Designing an antibody Fv against a beta/gamma crystallin domain

The target is a beta/gamma crystallin 'Greek key' domain-containing protein from Clupeocephala.

Target sequence: MNTKMGRIIFYEDNNFQGCSYETSSDCAELTSYLSHCNSCRVESGCFMVYECPNYMGHQTLARRGEYPDNQHLMGMSMSDCIRSCRMIPTHKGQFRDEDV

Starting Fv: VH: EVQLQQSGPELVQPGASVKISCKTSGYTFTLSFMHWVKQSHGKSLEWIGGIAAFFGDTSYKQSFKDKATLTVDKSSSTAYMELNSLTSEDSAVYYCATSLFDYWGQGTLVTVSA VL: DILLTQSPAILSVSPGERVSFSCRASQSVRDLLHWFQQRINGSPRLLIEYISKLKSGIPSRFSGSGSGTDFTLTINSVESEDIADYYCQQMYPPPVTFGSGTKLEIK

This is the structural model for those sequences.
Amino acid sequence: MNTKMGRIIFYEDNNFQGCSYETSSDCAELTSYLSHCNSCRVESGCFMVYECPNYMGHQTLARRGEYPDNQHLMGMSMSDCIRSCRMIPTHKGQFRDEDV
Amino acid sequence: EVQLQQSGPELVQPGASVKISCKTSGYTFTLSFMHWVKQSHGKSLEWIGGIAAFFGDTSYKQSFKDKATLTVDKSSSTAYMELNSLTSEDSAVYYCATSLFDYWGQGTLVTVSA
Amino acid sequence: DILLTQSPAILSVSPGERVSFSCRASQSVRDLLHWFQQRINGSPRLLIEYISKLKSGIPSRFSGSGSGTDFTLTINSVESEDIADYYCQQMYPPPVTFGSGTKLEIK
Repeated sequence: MNTKMGRIIFYEDNNFQGCSYETSSDCAELTSYLSHCNSCRVESGCFMVYECPNYMGHQTLARRGEYPDNQHLMGMSMSDCIRSCRMIPTHKGQFRDEDV
Repeated sequence: EVQLQQSGPELVQPGASVKISCKTSGYTFTLSFMHWVKQSHGKSLEWIGGIAAFFGDTSYKQSFKDKATLTVDKSSSTAYMELNSLTSEDSAVYYCATSLFDYWGQGTLVTVSA
Repeated sequence: DILLTQSPAILSVSPGERVSFSCRASQSVRDLLHWFQQRINGSPRLLIEYISKLKSGIPSRFSGSGSGTDFTLTINSVESEDIADYYCQQMYPPPVTFGSGTKLEIK
């Protein structure tokens, strides 16, 4: 079964401001592309986003949508920028709760 | 409440293998990373490696690449570490820990008899 | 691998004294520098994350500071329950490494 590629756009500043970086794949170190990351949009698919590089630290599932600050994305538990992400393979482009 | 419950102590012969379990509850195990840590008696903590539960891929400290094998069972929210070809240097307490090391298992004592 | 050197190996102090634990990295590390307490027969317990952020439920007498290669854990007024080994840890760059440890003894 072919997995539909996800698409996520990271932004330096809150509310989708500043420089941006788009990816459809894993990124172990977002600070290689952006000095910081405070908002993002998930255009398609799902991504796991991480507080630490190399897919470590506090993580949360980012479904399709807009996240104007890290509090909207991570809730009350995260105060810093996102430092890594991984694309979550989906069945026919759809994420299901069973996949987690 | 997050809990990590490890399997009990092991007394094993040199050359044998042992498989330690770490059963988790109180958080979304399948979205998480699990670390494994060795502590020999009276010594500091040594990172062995970890496993991304959802993706199944592993990361190992180089010295443990041929010693440890990390796996998960997503349906039971349980992580496993298998240690092979045991020697007396492998006698230690082994811990599992959550991704930020904010929750730890109680430790599993492995004793390799002489 | 990043070497974390803790000094001294043993601190022996009286109750109520202020004590500081030193952790020095072999090269500059990121803010992923954490401190752990381990009581005899216990598992490590996270005290301080990100150099200076006190973990929820940890007494306010604990604090952390530092940057670059030099980091300090401080107990403002030592209590008998603080008898333990203390470890620093860095999580980036890989592999994760722990410090050599400092044992706190109460006179």

Every structure here is computed rather than measured, so read each effect on binding as a prediction.

What happens with heavy-chain F55->D + light-chain L32->Y, numbering each chain sequentially? These residues sit in CDR-H2 and CDR-L1, and their partners are unknown because the starting design cannot be placed reliably on the target. Computed binding goes down. The mutant has no dependable placement either, so contacts cannot explain the result, and the start remains the incumbent, our best design so far.

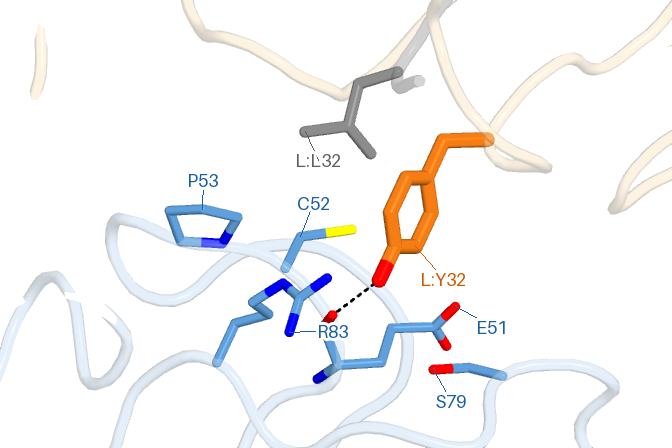
Light-chain L32->Y near target E51, C52, P53 and R83, with the old side chain gray, the new one orange and target residues blue. These views use one predicted model apiece and draw its polar contacts as dashes; only those that persist from model to model count as bonds in the text.

How about light-chain M91->H in CDR-L3, another residue with no assignable partner? This mutant scores below the incumbent. A polar ring replaces a flexible, hydrophobic side chain, but the complex is still too uncertain to show why that matters.

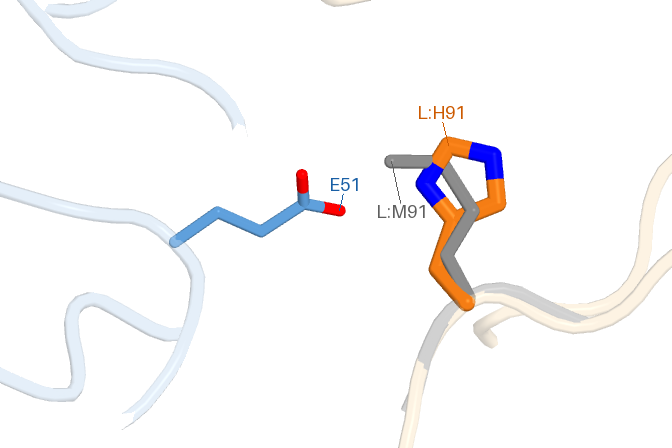
Light-chain M91->H near target E51, with the old binder laid onto the new pose.

What does heavy-chain A52->D do, putting an acid in CDR-H2 where the alanine's contacts are unknown? Computed binding goes up sharply, and the mutant becomes the incumbent. The Fv now has a credible placement, in which the aspartate hydrogen-bonds to target Y50. A carboxylate can accept a bond from a tyrosine hydroxyl, as a methyl group cannot, and this plausibly anchors the loop.

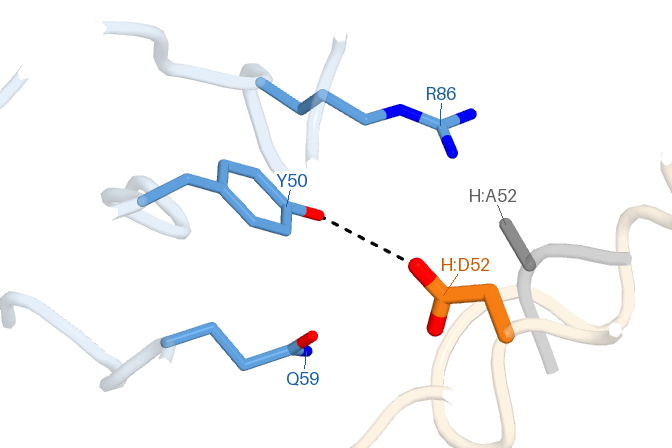
Heavy-chain A52->D with target Y50, Q59 and R86.

In CDR-L3, light-chain Y92 hydrogen-bonds to target E29 and lies against target E29, P53 and N54. What follows from Y92->N? The mutant is expected to be a stronger binder, and the mutation is carried forward. Asparagine keeps the bond to E29 and the contact with P53 while adding a bond to N54, so a compact amide seems to suit this polar patch. Elsewhere, heavy-chain S99 and L100 engage target G57 and light-chain P94 meets target N54, though heavy-chain D102 loses its bond to target H58.

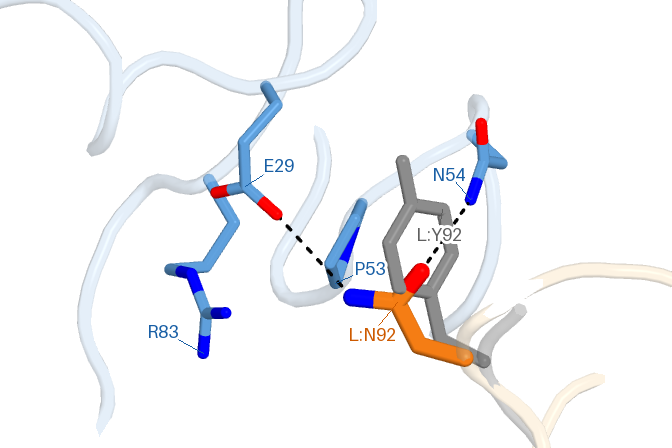
Light-chain Y92->N with target E29, N54, P53 and R83.

Heavy-chain S32 in CDR-H1 only grazes target Q59, while light-chain R30 in CDR-L1 hydrogen-bonds to target T31 and sits near the similarly charged target R83. What would you expect of heavy-chain S32->H + light-chain R30->D? The pair scores far below the incumbent. The aspartate forms a salt bridge with R83, but gives up the T31 bond and lies near the acidic target E29. The histidine just brushes target H58 and Q59. Trading one repulsion for another may contribute, though neither mutation is tested alone.

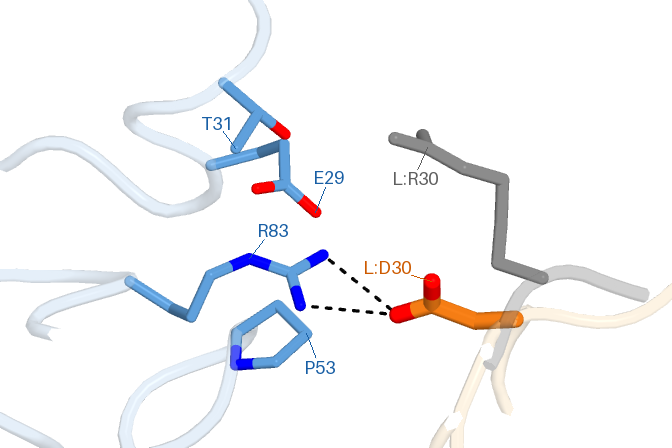
Light-chain R30->D among target E29, T31, P53 and R83.

Heavy-chain S99 in CDR-H3 rests against target G57 and hydrogen-bonds to its backbone. How does S99->N fare? By the model, it is less likely to bind. Asparagine still touches G57 but bonds to target H58 instead. Heavy-chain D102 also bonds to that histidine, while light-chain N92 loses its bond to target E29. Serine's small size probably suits the close approach to a glycine backbone.

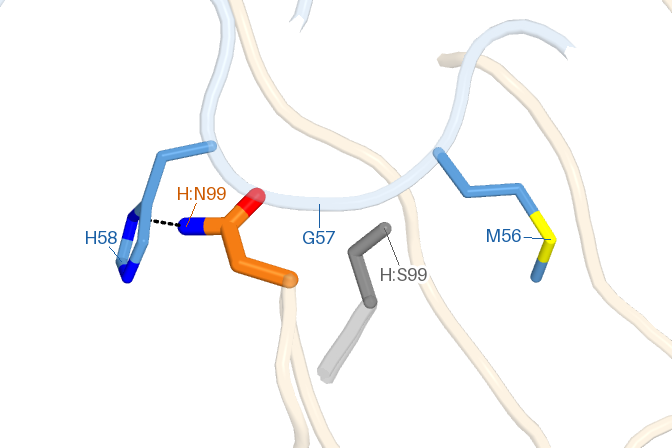
Heavy-chain S99->N beside target M56, G57 and H58.

What if heavy-chain L31, which leans from CDR-H1 onto target M48 and L61, undergoes L31->F? Computed binding is about the same, and the incumbent stays. The ring retains both contacts and also reaches target Q59. Apparently either hydrophobic side chain covers this patch adequately.

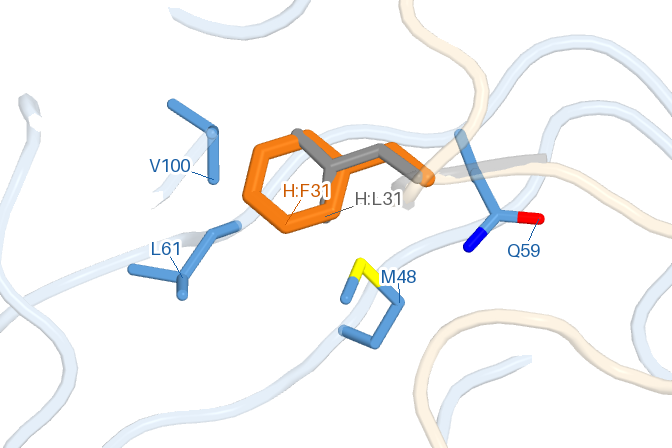
Heavy-chain L31->F with target M48, Q59, L61 and V100.

Light-chain K55 in CDR-L2 makes no lasting contact with the target. Where does K55->R, which conserves the charge, land? It scores below the incumbent. Arginine finds no regular partner on the target either, so the contacts leave this drop unexplained.

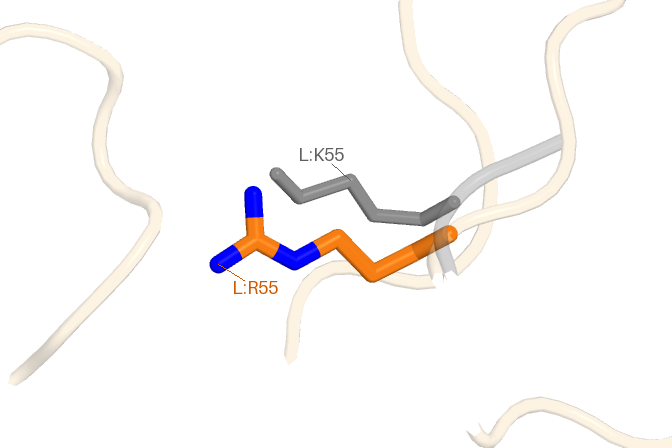
Light-chain K55->R, with no target residue near enough to draw.

What comes of heavy-chain F101->M + light-chain P94->L, when the CDR-H3 phenylalanine has no persistent target contact and the CDR-L3 proline touches target N54? The mutant scores about level with the incumbent and is not kept. Methionine likewise stays off the target. Leucine touches both N54 and target M56, but light-chain M91 loses its own contact with M56, so gain and loss may cancel.

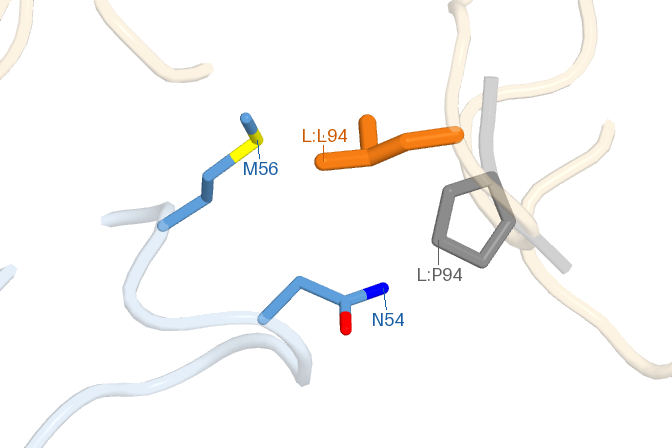
Light-chain P94->L beside target N54 and M56.

Return to heavy-chain L31 and its contacts with target M48 and L61. What does L31->T do? Computed binding goes down steeply. Threonine makes a backbone-to-backbone hydrogen bond with target Q59, but the hydrophobic contacts disappear. Heavy-chain F33 and F54 also lose target M56 and I88 respectively, and heavy-chain S99 loses its bond to target G57. Since leucine and phenylalanine both serve here, the position seems to need a sizeable nonpolar side chain.

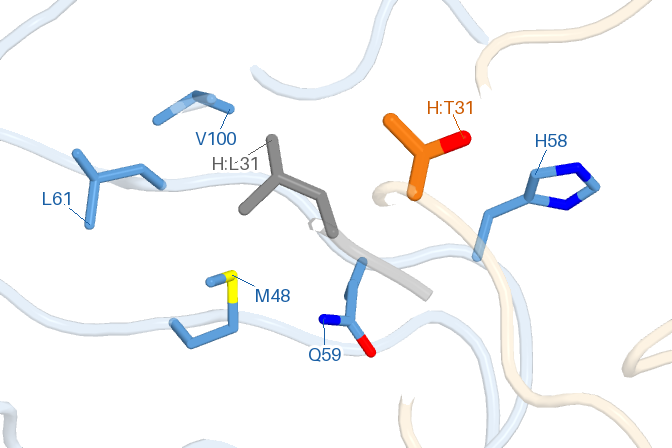
Heavy-chain L31->T with target M48, H58, Q59 and L61.

Light-chain D31 in CDR-L1 forms a salt bridge with target R83. How does D31->M compare? It is expected to be a weaker binder. Methionine lies along the arginine without balancing its charge, and heavy-chain F33 and H35 come away from target M56. A new bond from heavy-chain T30 to the backbone of target D99 apparently cannot make up for these losses.

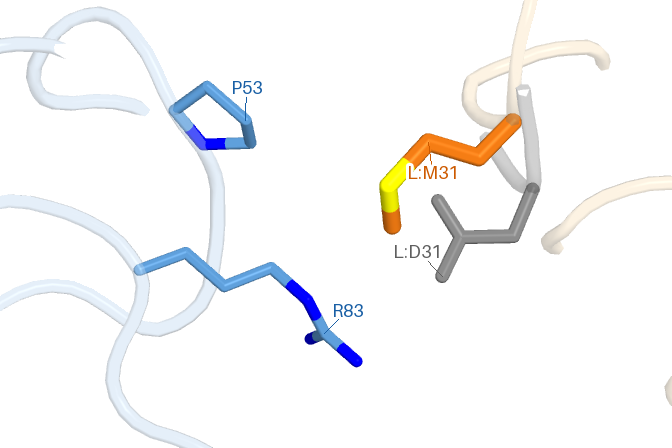
Light-chain D31->M next to target P53 and R83.

In CDR-L2, light-chain Y50 hydrogen-bonds to target E51. What is the effect of Y50->F, which removes the hydroxyl? The model makes this mutant far less likely to bind. The Fv adopts a different pose, with the phenylalanine against target R86. The bond to E51 may therefore help set the orientation of the whole binder.

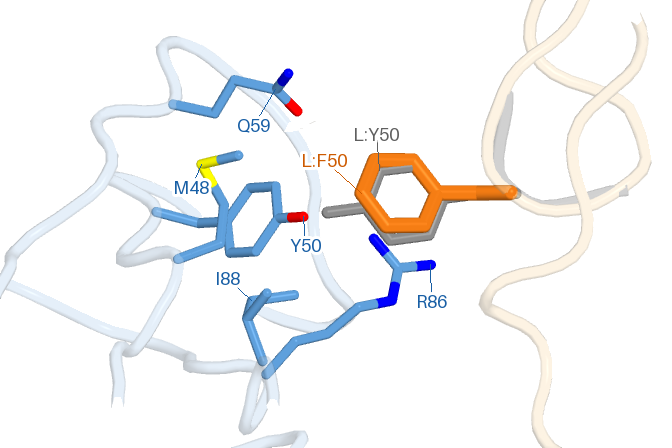
Light-chain Y50->F near target M48, Y50, R86 and I88, with the old binder laid onto the new pose.

And heavy-chain S99->T, which keeps a hydroxyl at the position bonded to the backbone of target G57? It scores far below the incumbent. The pose shifts, threonine meets target L61 instead, and heavy-chain F33 and H35 lose target M56. Asparagine and threonine are both bulkier than serine and both forfeit the G57 bond, which suggests that fit matters here as much as polarity.

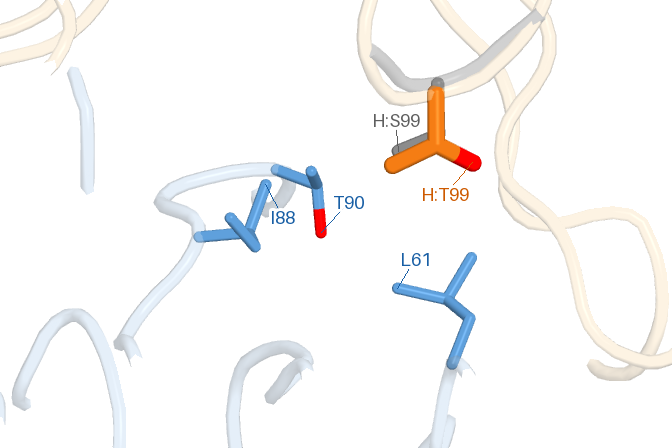
Heavy-chain S99->T near target L61, I88 and T90, with the old binder superposed on the new pose.

Heavy-chain F54 in CDR-H2 sits among target M48, L61, I88 and F95. What happens with F54->E? Computed binding goes down a long way. The mutant can no longer be placed with confidence, so its contacts are unknown. Most likely, a carboxylate pays heavily for shedding water against a hydrophobic cluster that suits an aromatic ring.

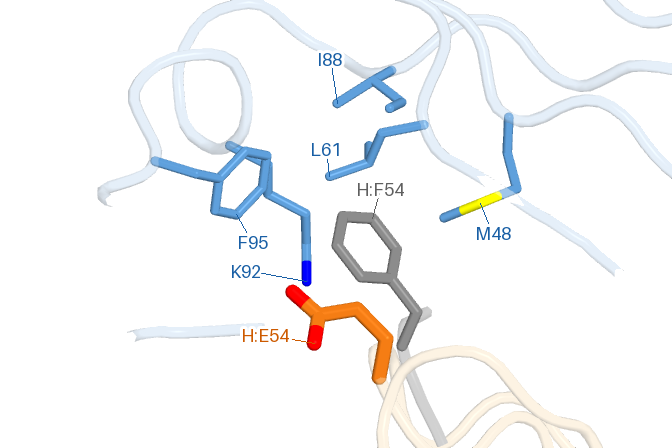
Heavy-chain F54->E laid onto the earlier design's pose, with target M48, L61, I88, K92 and F95.

What about heavy-chain L100->R, where the CDR-H3 leucine contacts target G57 and H58? This is expected to be a much weaker binder. Arginine keeps H58 and makes a salt bridge with target E51, and light-chain Y50 picks up target D80. However, heavy-chain H35 and light-chain M91 lose target M56, and light-chain L32 loses target P53. Accommodating the long, charged side chain seems to cost more in packing than the salt bridge returns.

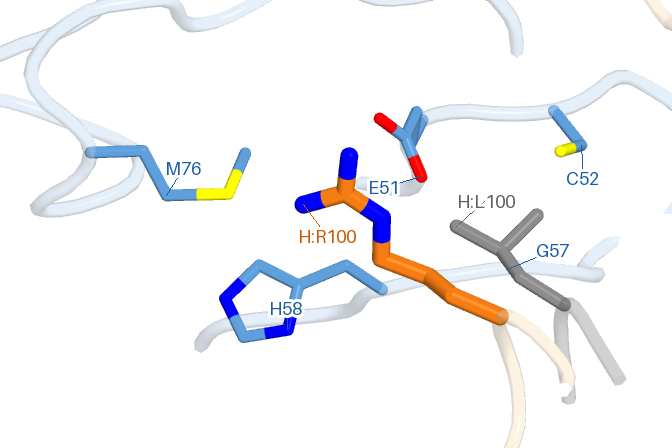
Heavy-chain L100->R with target E51, C52, G57 and H58.

Heavy-chain T58 in CDR-H2 has no sustained target contact, and light-chain P94 touches target N54. How does heavy-chain T58->A + light-chain P94->L turn out? It scores above the incumbent, and both mutations are kept. Alanine stays clear of the target, while leucine again spans N54 and target M56, this time with light-chain M91 holding its contact. Fuller coverage of M56 is a plausible reason, but the leucine gives no net gain when paired with heavy-chain F101->M, and neither mutation can be credited alone.

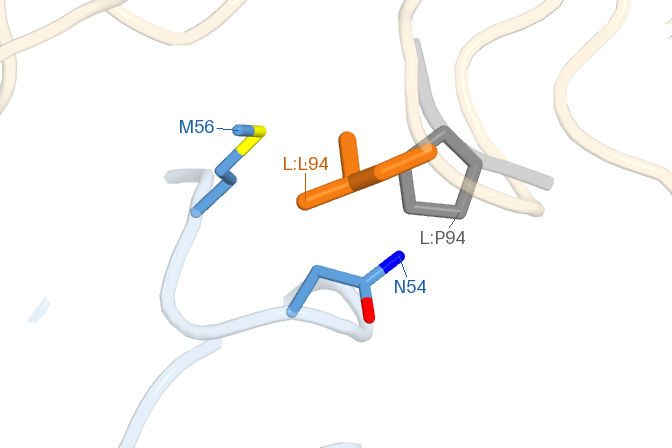
Light-chain P94->L with target N54 and M56.

Heavy-chain T28 in CDR-H1 makes only glancing contact with target V100. What does T28->N change? Computed binding holds roughly steady, and the incumbent stands. Asparagine skims the same valine, so this peripheral position probably has little reason to prefer one small polar residue to the other.

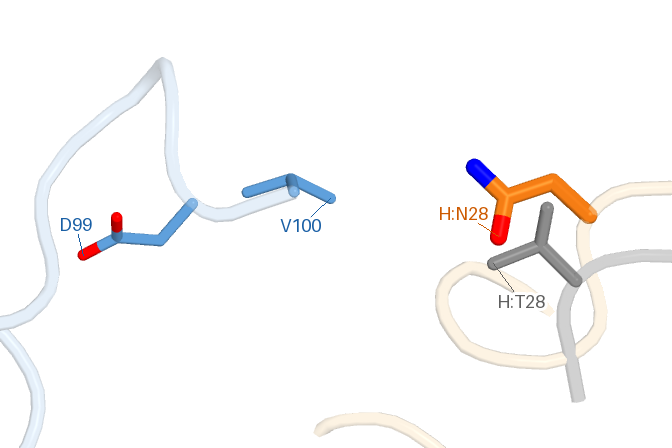
Heavy-chain T28->N near target D99 and V100.

The best design overall carries heavy-chain A52->D + T58->A and light-chain Y92->N + P94->L. It scores far above the start, and its interface is predicted with confidence.

Final Fv: VH: EVQLQQSGPELVQPGASVKISCKTSGYTFTLSFMHWVKQSHGKSLEWIGGIDAFFGDASYKQSFKDKATLTVDKSSSTAYMELNSLTSEDSAVYYCATSLFDYWGQGTLVTVSA VL: DILLTQSPAILSVSPGERVSFSCRASQSVRDLLHWFQQRINGSPRLLIEYISKLKSGIPSRFSGSGSGTDFTLTINSVESEDIADYYCQQMNPLPVTFGSGTKLEIK

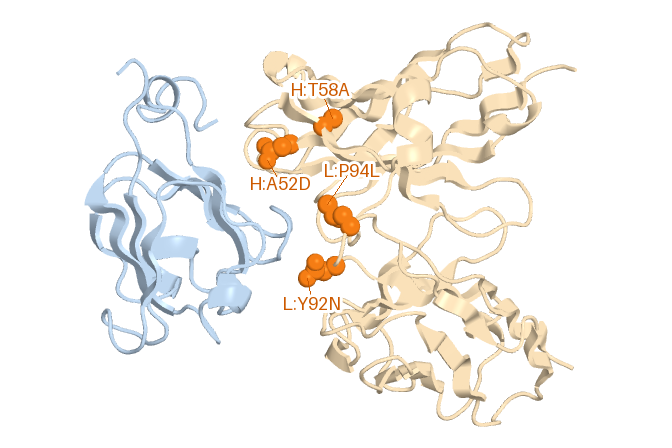
The whole final complex, with the target pale blue, the binder pale orange and side chains that differ from the start as orange spheres.

So what does this target want from a binder? The predictions favor nonpolar cover in two places. The cluster of target M48, L61, I88 and F95 takes the aromatic heavy-chain F54, supported by heavy-chain F55 and a leucine or phenylalanine at heavy-chain position 31. Target M56 is surrounded by heavy-chain F33 and H35 and light-chain M91 and L94, and several mutants that score lower loosen this group.

Around those patches, the predictions favor short, well-matched polar side chains. In the final model, heavy-chain D52 bonds to target Y50 and joins heavy-chain D57 in pairing with target R86, while light-chain D31 pairs with target R83. Light-chain N92 bonds to target E29 and N54, and the small heavy-chain S99 reaches the backbone of target G57, with the nonpolar heavy-chain L100 alongside. Tyrosine is favored over phenylalanine at light-chain position 50, although its bond to target E51 is not among the final contacts.

The predictions argue against polar or charged residues facing the hydrophobic cluster, extra bulk at heavy-chain position 99, and removing the acid at light-chain position 31. They also warn against judging a mutation by one new salt bridge or hydrogen bond, since computed binding can go down when that bond comes at the expense of existing contacts.